# Fitting an antibody to a nucleotidyl transferase domain

A leucine, second from the end of the target chain, lies among the heavy and light loops of the starting antibody Fv. It belongs to a bacterial polymerase nucleotidyl transferase domain-containing protein, which presents a hydrophobic patch bordered by lysines and arginines.

Target: MKITKDKNLKIFIDQLRKHFGRNLKKIILFGSRARGDYTDDSDYDFILIFDEVTPQIKNKLDGLCLEMLLEHEMVISDFALTEEDLERKRYEPFIMNAKREGVLL

Starting antibody: VH: QVQLVQSGAEVKKPGASVKVSCKASGYKYSDFRLHWVRQAPGQGLEWIGEFFLFLDRPNYNEKFKSKATMTVDTSTNTAYMELSSLRSEDTAVYYCASNDSSHYYASFAYWGQGTLVTVSS VL: DIQMTQSPSSLSASVGDRVTITCSASSSVLYFYWYQQKPGKAPKLLIYDTSNLQSGVPSRFSGSGSGTDYTFTISSLQPEDIATYYCQQYLLYNPTFGQGTKVEIK

Predicted complex (target, then binder):
Amino acid sequence: MKITKDKNLKIFIDQLRKHFGRNLKKIILFGSRARGDYTDDSDYDFILIFDEVTPQIKNKLDGLCLEMLLEHEMVISDFALTEEDLERKRYEPFIMNAKREGVLL
Amino acid sequence: QVQLVQSGAEVKKPGASVKVSCKASGYKYSDFRLHWVRQAPGQGLEWIGEFFLFLDRPNYNEKFKSKATMTVDTSTNTAYMELSSLRSEDTAVYYCASNDSSHYYASFAYWGQGTLVTVSS
Amino acid sequence: DIQMTQSPSSLSASVGDRVTITCSASSSVLYFYWYQQKPGKAPKLLIYDTSNLQSGVPSRFSGSGSGTDYTFTISSLQPEDIATYYCQQYLLYNPTFGQGTKVEIK
Repeated sequence: MKITKDKNLKIFIDQLRKHFGRNLKKIILFGSRARGDYTDDSDYDFILIFDEVTPQIKNKLDGLCLEMLLEHEMVISDFALTEEDLERKRYEPFIMNAKREGVLL
Repeated sequence: QVQLVQSGAEVKKPGASVKVSCKASGYKYSDFRLHWVRQAPGQGLEWIGEFFLFLDRPNYNEKFKSKATMTVDTSTNTAYMELSSLRSEDTAVYYCASNDSSHYYASFAYWGQGTLVTVSS
Repeated sequence: DIQMTQSPSSLSASVGDRVTITCSASSSVLYFYWYQQKPGKAPKLLIYDTSNLQSGVPSRFSGSGSGTDYTFTISSLQPEDIATYYCQQYLLYNPTFGQGTKVEIK
């Protein structure tokens, strides 16, 4: 269970919940980190589902991702979406990948 | 407030199948997240699996992958679990359980009343 | 799967006693929960994410821990606290429960 021993993953998830509270509805990890075929250099790919996605939310999220890179060398690739966005984009490759292999946190 | 109401008790012979239902109310469609947990008489709790409605796929405990089939009917807000090839050791109370969207995943804040499935010859 | 070992498996204590239950995980976990189950009833969530009380849960219940070792405490046992208590972890793949601790009044 390589992914579950990752302190950086827990730090990021805890910070997401701290900063966004109930506005953050779902956290979906996908890509190689969810499949288990990652390397040390692999990104962490997330879809983050919010009630709404505002410039303030995007700015906070960008700041958090930068902090994770600088302090923990954790490279995060994130998609901040609403549920409406997710439905609208349901046939995009990254959404289809997340549906097939995603893990909810 | 979320309520989970399960189907009634069942008595089955070895080799038969059973389908247990769990109807949710007080849930928004997009927040529908139901898990199944069983408890054999005098025993502890055992997670069986779930259907990821949001991701449109099942997620089974490996132990139950060939035993359980989970589906959801979104028009009635009802989850189903079918157990196949029943054996006497499948005798248990089967619960559906859920967390709300504001809490951590798999923090089972809401539980159905349980469905006793008895398998006897 | 992460194995959860609860200790003790049963205990008997007097009203007003402090009761402590421990739970060990076979490896580090992300999230940790405690449940109460009375005979013939579904489990009830008491504590989520290690130490947070669920709404409506009396303050005599508490939780603590980190990594692999977690503790649940009833500061002053009440007659209505007779039940079996379960720990539960969540990892990315599937949750697992401890085997339970039966608490009785002397």

Every structure and verdict here comes from calculation, with no affinity measured. Antibody residues carry H: or L: and are numbered sequentially along each chain; unprefixed residues are the target's. Each variant is compared with the parent sequence, the best design so far.

## The hydrophobic patch

What follows from H:p.Phe54Tyr in CDR-H2, L:p.Leu30Pro in CDR-L1 and L:p.Leu92Pro in CDR-L3?

Prediction: Computed binding goes down sharply, and the parent stays. Originally H:Phe54 rests against Lys26, Ile28, Ile49, Glu83 and Leu86, L:Leu30 against Lys10, and L:Leu92 against Leu9, Leu29 and Leu105. The variant cannot be placed reliably. A buried hydroxyl or proline-distorted loops could be responsible.

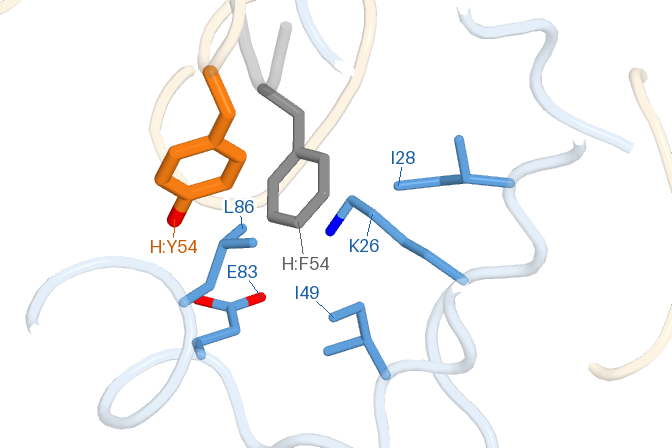
H:p.Phe54Tyr laid onto the parent's pose near Lys26, Ile28 and Leu86, with the old side chain gray, the new orange and target residues blue. These views use one predicted model apiece and draw its polar contacts as dashes; the discussion ignores those that don't recur across predictions.

How does CDR-L3 respond to L:p.Leu91Asn and L:p.Tyr93Gly?

Prediction: The modelled interface improves, and this becomes the parent. L:Leu91 only grazed Met1, and neither new residue holds a lasting contact. Elsewhere, H:Arg33 gains packing and a backbone hydrogen bond at Leu104, and H:Phe52 reaches Val103. Shedding idle bulk may let the Fv settle differently.

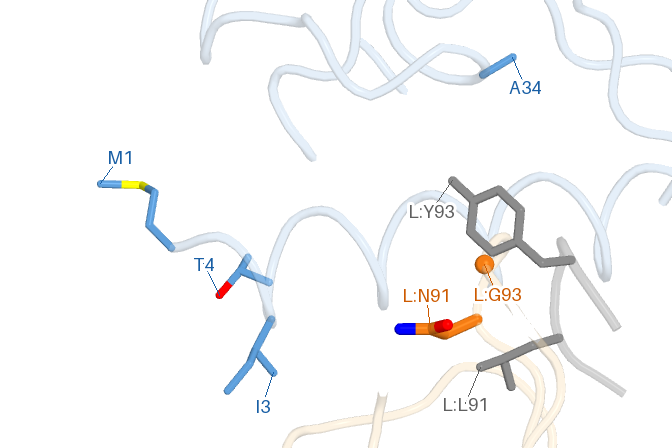
L:p.Leu91Asn and L:p.Tyr93Gly with Met1, Ile3, Thr4 and Ala34.

What about H:p.Leu55Phe in CDR-H2, with H:p.Tyr104Asn in CDR-H3 and L:p.Leu92Ile?

Prediction: The calculation favors the variant, and all three carry forward. H:Phe55 keeps the leucine's contacts with Lys99 and Gly102 and adds Ile28, Val103 and Leu104, plausibly filling the nonpolar surface better. H:Asn104 gives up packing on Ile13, Arg17 and Leu105, merely brushing Arg17. L:Ile92 trades Leu105 for Val103. The credit cannot be divided.

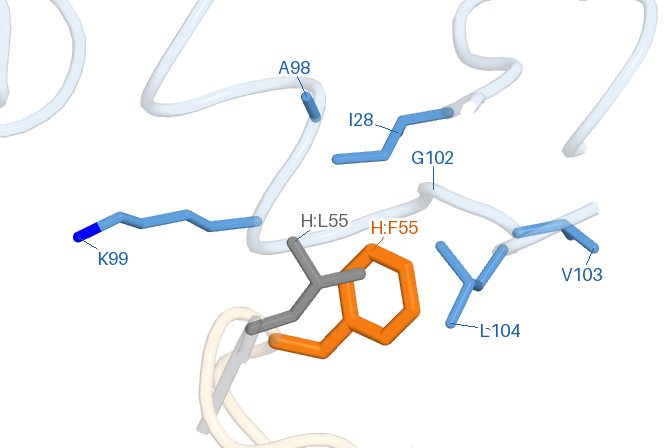
H:p.Leu55Phe with Ile28, Lys99, Val103 and Leu104.

## The charged rim

What happens with H:p.Asp56Lys in CDR-H2 and L:p.Tyr31Arg in CDR-L1?

Prediction: Predicted affinity decreases steeply, so both are dropped. H:Asp56 lay against Lys99, their backbones hydrogen-bonded, while L:Tyr31 touched Lys10 and hydrogen-bonded to Asp14 and Arg17. No dependable pose emerges. Both substitutions add positive charge near basic residues, which suggests repulsion.

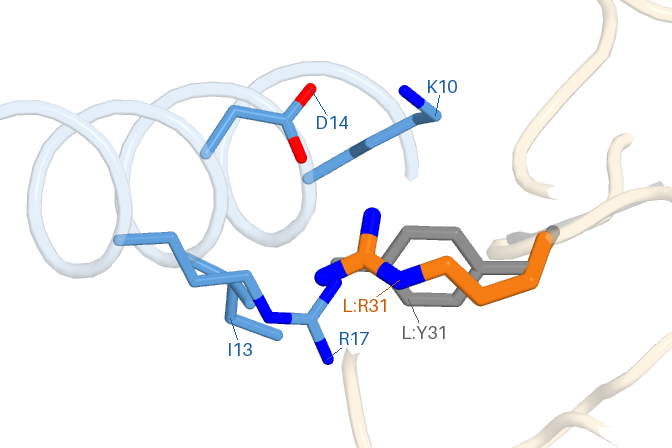
L:p.Tyr31Arg laid onto the parent's pose near Lys10, Asp14 and Arg17.

How do H:p.Ser102Tyr in CDR-H3 and L:p.Tyr31Phe fare?

Prediction: By the model, this variant is more likely to bind, and it takes over as parent. H:Tyr102 reaches Arg22, where serine had no stable contact; rings can lie along an arginine side chain. L:Phe31 loses the Lys10 contact and the hydroxyl's hydrogen bonds, packing instead against Ile13 and Arg17. Either change could supply the gain.

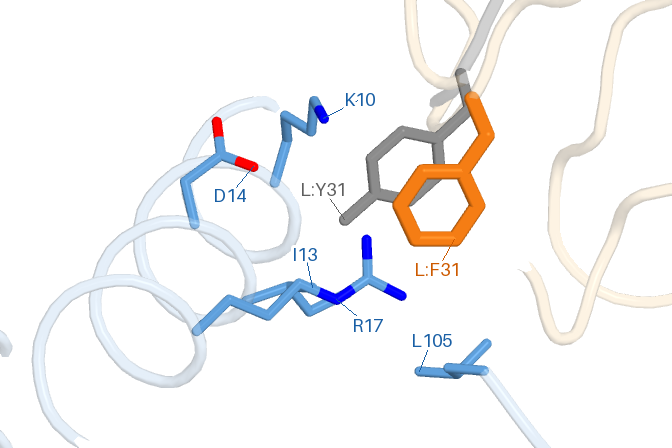
L:p.Tyr31Phe with Lys10, Ile13, Asp14 and Arg17.

What comes of H:p.Ser101Glu and H:p.Ser107Gly in CDR-H3, plus L:p.Phe31Tyr?

Prediction: The modelled interface deteriorates, leaving the parent in place. H:Glu101 forms a new salt bridge with Arg22, position H:107 stays clear of the target, and L:Tyr31 exchanges Arg17 for Leu105. Despite gains elsewhere, H:Arg33 and H:Tyr105 lose hydrogen bonds to the Leu104 and Lys25 backbones, respectively. An exposed salt bridge may be too little compensation.

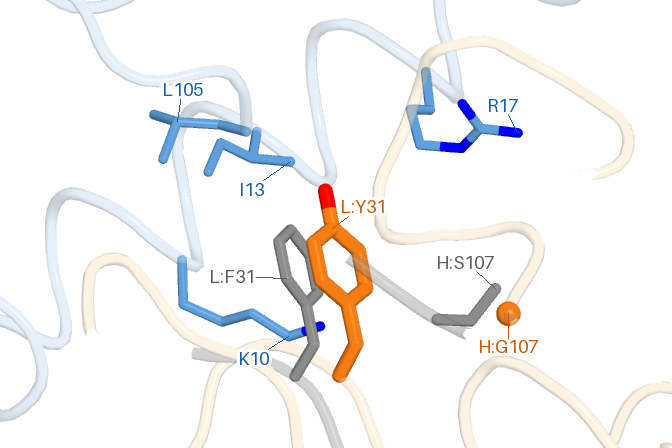
L:p.Phe31Tyr and H:p.Ser107Gly with Lys10, Ile13, Arg17 and Leu105.

And H:p.Ser101Glu with H:p.Tyr102Ile and, in CDR-L2, L:p.Asp49Ile?

Prediction: Computed binding holds about level, and the parent is retained. H:Glu101 finds no partner here, while H:Ile102 meets Arg22 as tyrosine did. L:Ile49 packs against Arg17, removing both a salt bridge with Lys10 and a like-charge approach to Asp14. Those effects may cancel.

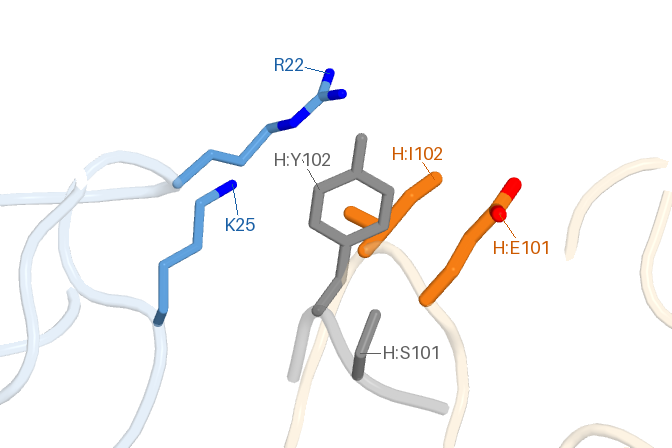
H:p.Tyr102Ile and H:p.Ser101Glu with Arg22 and Lys25.

What do H:p.Tyr102Arg, H:p.Tyr105Trp and L:p.Leu91Asn's successor, L:p.Asn91Arg, do to the CDR3 loops?

Prediction: The calculation disfavors them, and none is kept. H:Arg102 brings positive charge beside Arg22, probably a poorer match than tyrosine or isoleucine. H:Trp105 retains Lys26, Leu104 and Leu105 but loses the packing and backbone hydrogen bond at Lys25. L:Asn91 had by now settled against Ile3 and Thr4, hydrogen-bonding to the latter's backbone; arginine only skims Asp6.

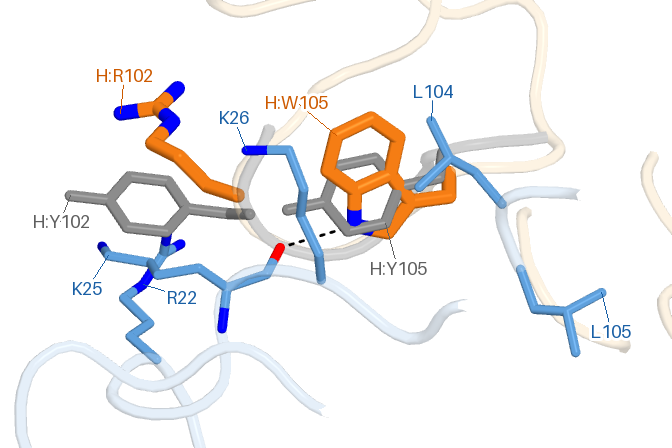
H:p.Tyr105Trp and H:p.Tyr102Arg with Arg22, Lys25, Lys26 and Leu104.

What results from pairing H:p.Phe52Ile in CDR-H2 with L:p.Phe31Tyr?

Prediction: Predicted affinity is essentially unchanged, so the parent stands. The smaller H:Ile52 keeps Leu104 and releases Lys26, which H:Phe54 picks up. L:Tyr31 leaves Ile13 and Arg17 for Lys10 and a hydrogen bond to Asp14. These look like even exchanges.

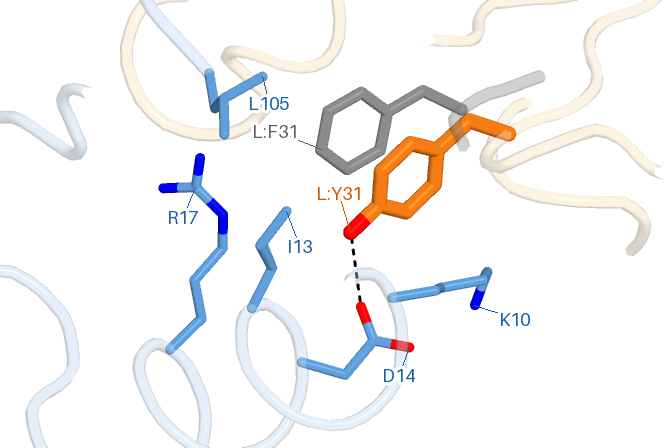
L:p.Phe31Tyr with Lys10, Ile13, Asp14 and Arg17.

What if L:p.Phe31Tyr comes with H:p.Asn99Asp in CDR-H3?

Prediction: Computed binding goes up, and both enter the parent sequence. L:Tyr31 again touches Lys10 and bonds to Asp14. Position H:99 has no persistent contact before or after, but H:Tyr105 moves from Lys25, Lys26 and Leu104 to Ile13 and Arg17, hydrogen-bonding to the arginine. Given the tyrosine reversion's mixed results, the aspartate may help indirectly, through loop shape or overall charge.

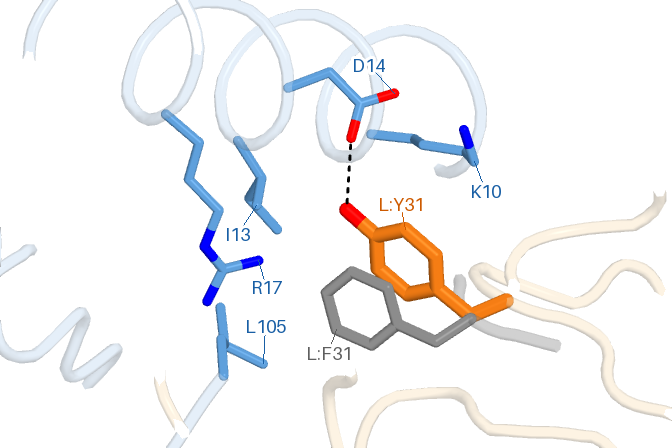
L:p.Phe31Tyr with Lys10, Asp14, Arg17 and Leu105.

## Around Leu104 and Lys26

How does H:p.Phe52Ile combine with H:p.Ser101Glu?

Prediction: The calculation has no clear preference, and neither is adopted. H:Ile52 again keeps Leu104 without Lys26, and H:Glu101 only skirts Arg17 and Lys25. H:Arg57 gains hydrogen bonds to the Lys99 and Arg100 backbones as H:Arg33 loses its bond to Leu104, perhaps a balanced trade.

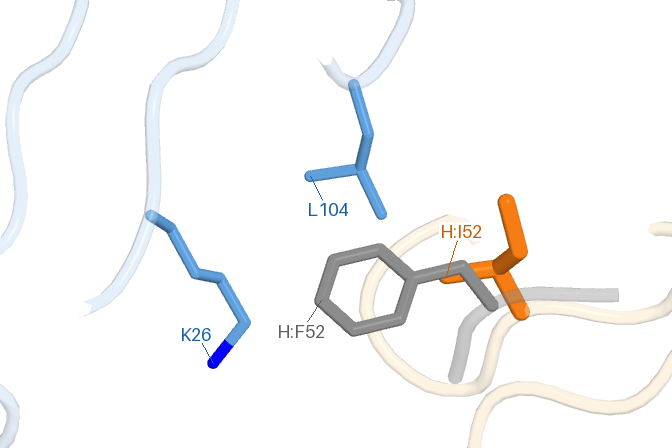
H:p.Phe52Ile with Lys26 and Leu104.

What is the effect of L:p.Tyr90Trp and L:p.Ile92Met in CDR-L3?

Prediction: The variant is about as likely to bind, by the model, and the parent continues. L:Trp90 adds Val103 to Leu105, and L:Met92 adds Leu105 to Leu9, Leu29 and Val103. However, L:Leu30 loses Asp6 and Leu9, and L:Tyr31 its bond to Asp14. The added reach seems to come at the expense of CDR-L1.

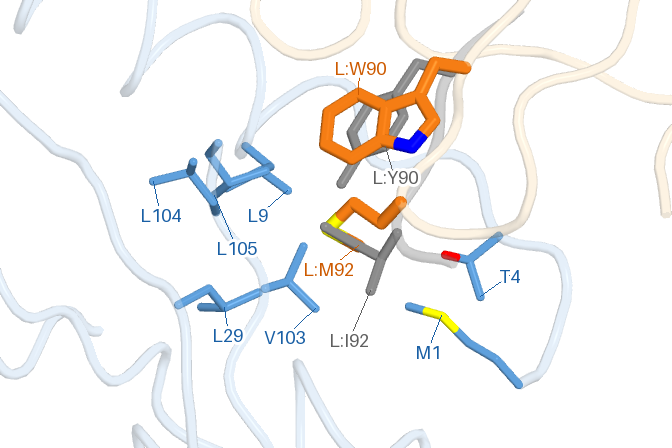
L:p.Ile92Met and L:p.Tyr90Trp with Leu9, Leu29, Val103 and Leu105.

What follows from H:p.Ser30Pro and H:p.Arg33Thr in CDR-H1, with H:p.Ser107Gly and L:p.Pro95Tyr in the CDR3 loops?

Prediction: Predicted affinity increases, making this the parent. H:Thr33 surrenders the arginine's packing and hydrogen bond at Leu104, and the other substituted positions remain off the target. The pose shifts: H:Asp31 forms a salt bridge with Lys26, H:Phe54 moves from Ala98 and Lys99 to Lys26, and H:Phe52 from Lys26 to Val103. The benefit probably lies in this reseating, with no single cause identifiable.

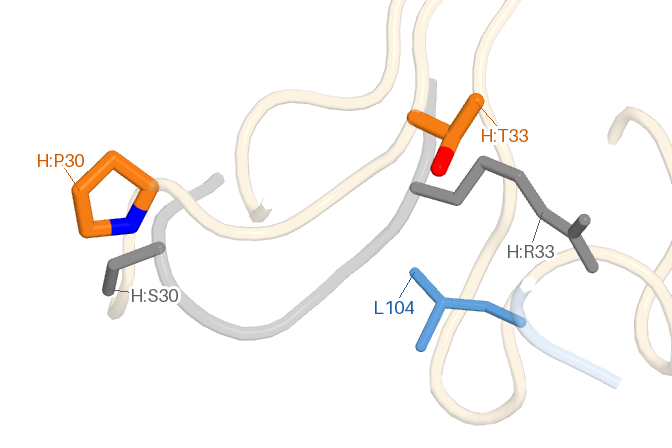
H:p.Arg33Thr and H:p.Ser30Pro with Leu104.

What about H:p.Phe52Ile, alongside H:p.Tyr105Glu, H:p.Ala106Leu and L:p.Asn94Ile in the CDR3 loops?

Prediction: The modelled interface is comparable, and the parent remains. H:Ile52 switches from Val103 to Leu104. H:Glu105 loses the tyrosine's contact with Arg17 despite its complementary charge, while H:Leu106 newly meets Leu104 and Leu105, possibly compensating. Position L:94 makes no lasting contact either way.

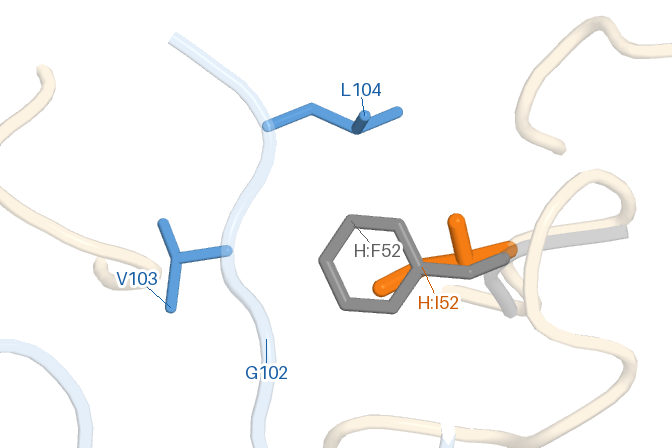
H:p.Phe52Ile with Gly102, Val103 and Leu104.

How do H:p.Asp31Gly in CDR-H1, H:p.Phe54Ile and L:p.Leu30Gly fare?

Prediction: The calculation strongly disfavors this variant, which is discarded. H:Gly31 forfeits the Lys26 salt bridge. H:Ile54 holds only Leu86, losing Lys26, Ile28 and Leu104, and L:Gly30 abandons Leu9, Lys10, Ile13 and Leu105. The pose shifts, probably because both chains lose anchoring side chains together.

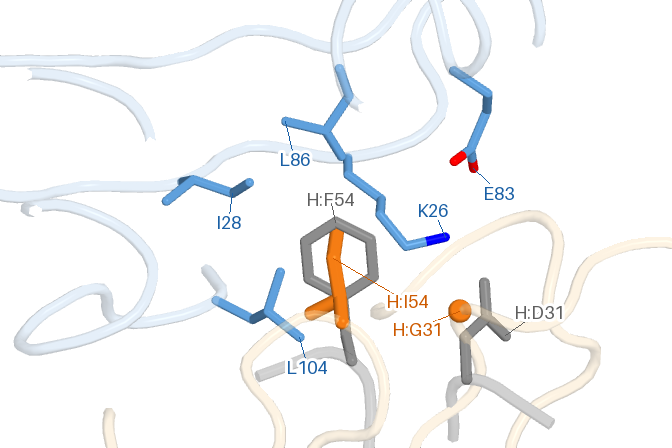
H:p.Phe54Ile and H:p.Asp31Gly with Lys26, Ile28, Leu86 and Leu104.

## The whole interface

The best design is the variant that introduced H:Pro30, H:Thr33, H:Gly107 and L:Tyr95. Its interface is confidently modelled, and its predicted binding far exceeds that of the start.

Final sequence: VH: QVQLVQSGAEVKKPGASVKVSCKASGYKYPDFTLHWVRQAPGQGLEWIGEFFLFFDRPNYNEKFKSKATMTVDTSTNTAYMELSSLRSEDTAVYYCASDDSYHNYAGFAYWGQGTLVTVSS VL: DIQMTQSPSSLSASVGDRVTITCSASSSVLYFYWYQQKPGKAPKLLIYDTSNLQSGVPSRFSGSGSGTDYTFTISSLQPEDIATYYCQQYNIGNYTFGQGTKVEIK

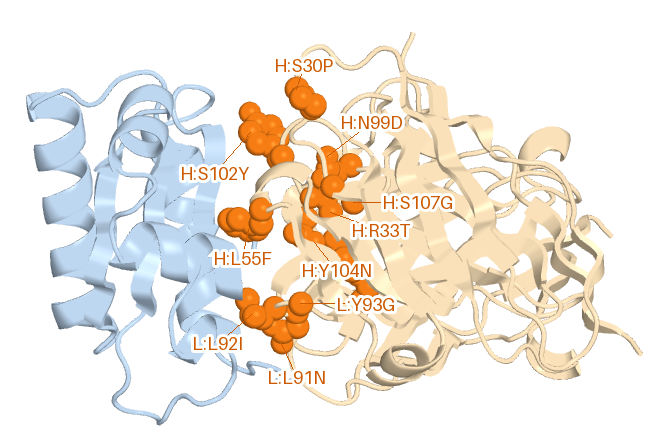
The final complex, target pale blue and antibody pale orange, with side chains that differ from the start as orange spheres.

The predictions favor nonpolar cover from both chains. Phenylalanines at H:54 and H:55 lie over Ile28 and Leu104, with H:54 also reaching Leu86 and H:55 the stretch from Ala98 to Val103. L:Leu30 and L:Ile92 cover Leu9 and Leu105, while L:Tyr90 adds a ring against Leu105. Position H:52 appears to accept phenylalanine or isoleucine.

At the rim, the favored design places H:Asp31 against Lys26, a tyrosine at L:31 by Lys10 and Arg17 (phenylalanine also serves), and a small polar L:Asn91 at Thr4. H:Arg57 hydrogen-bonds to the backbone of Lys99, Arg100 and Gly102.

The predictions argue against new positive charge beside Lys10, Arg17, Arg22 or Lys99, against proline or glycine in place of the light chain's hydrophobic anchors, and against replacing H:Phe54. Each caution rests on substitutions made in combination, so it applies more firmly to the pattern than to any one residue.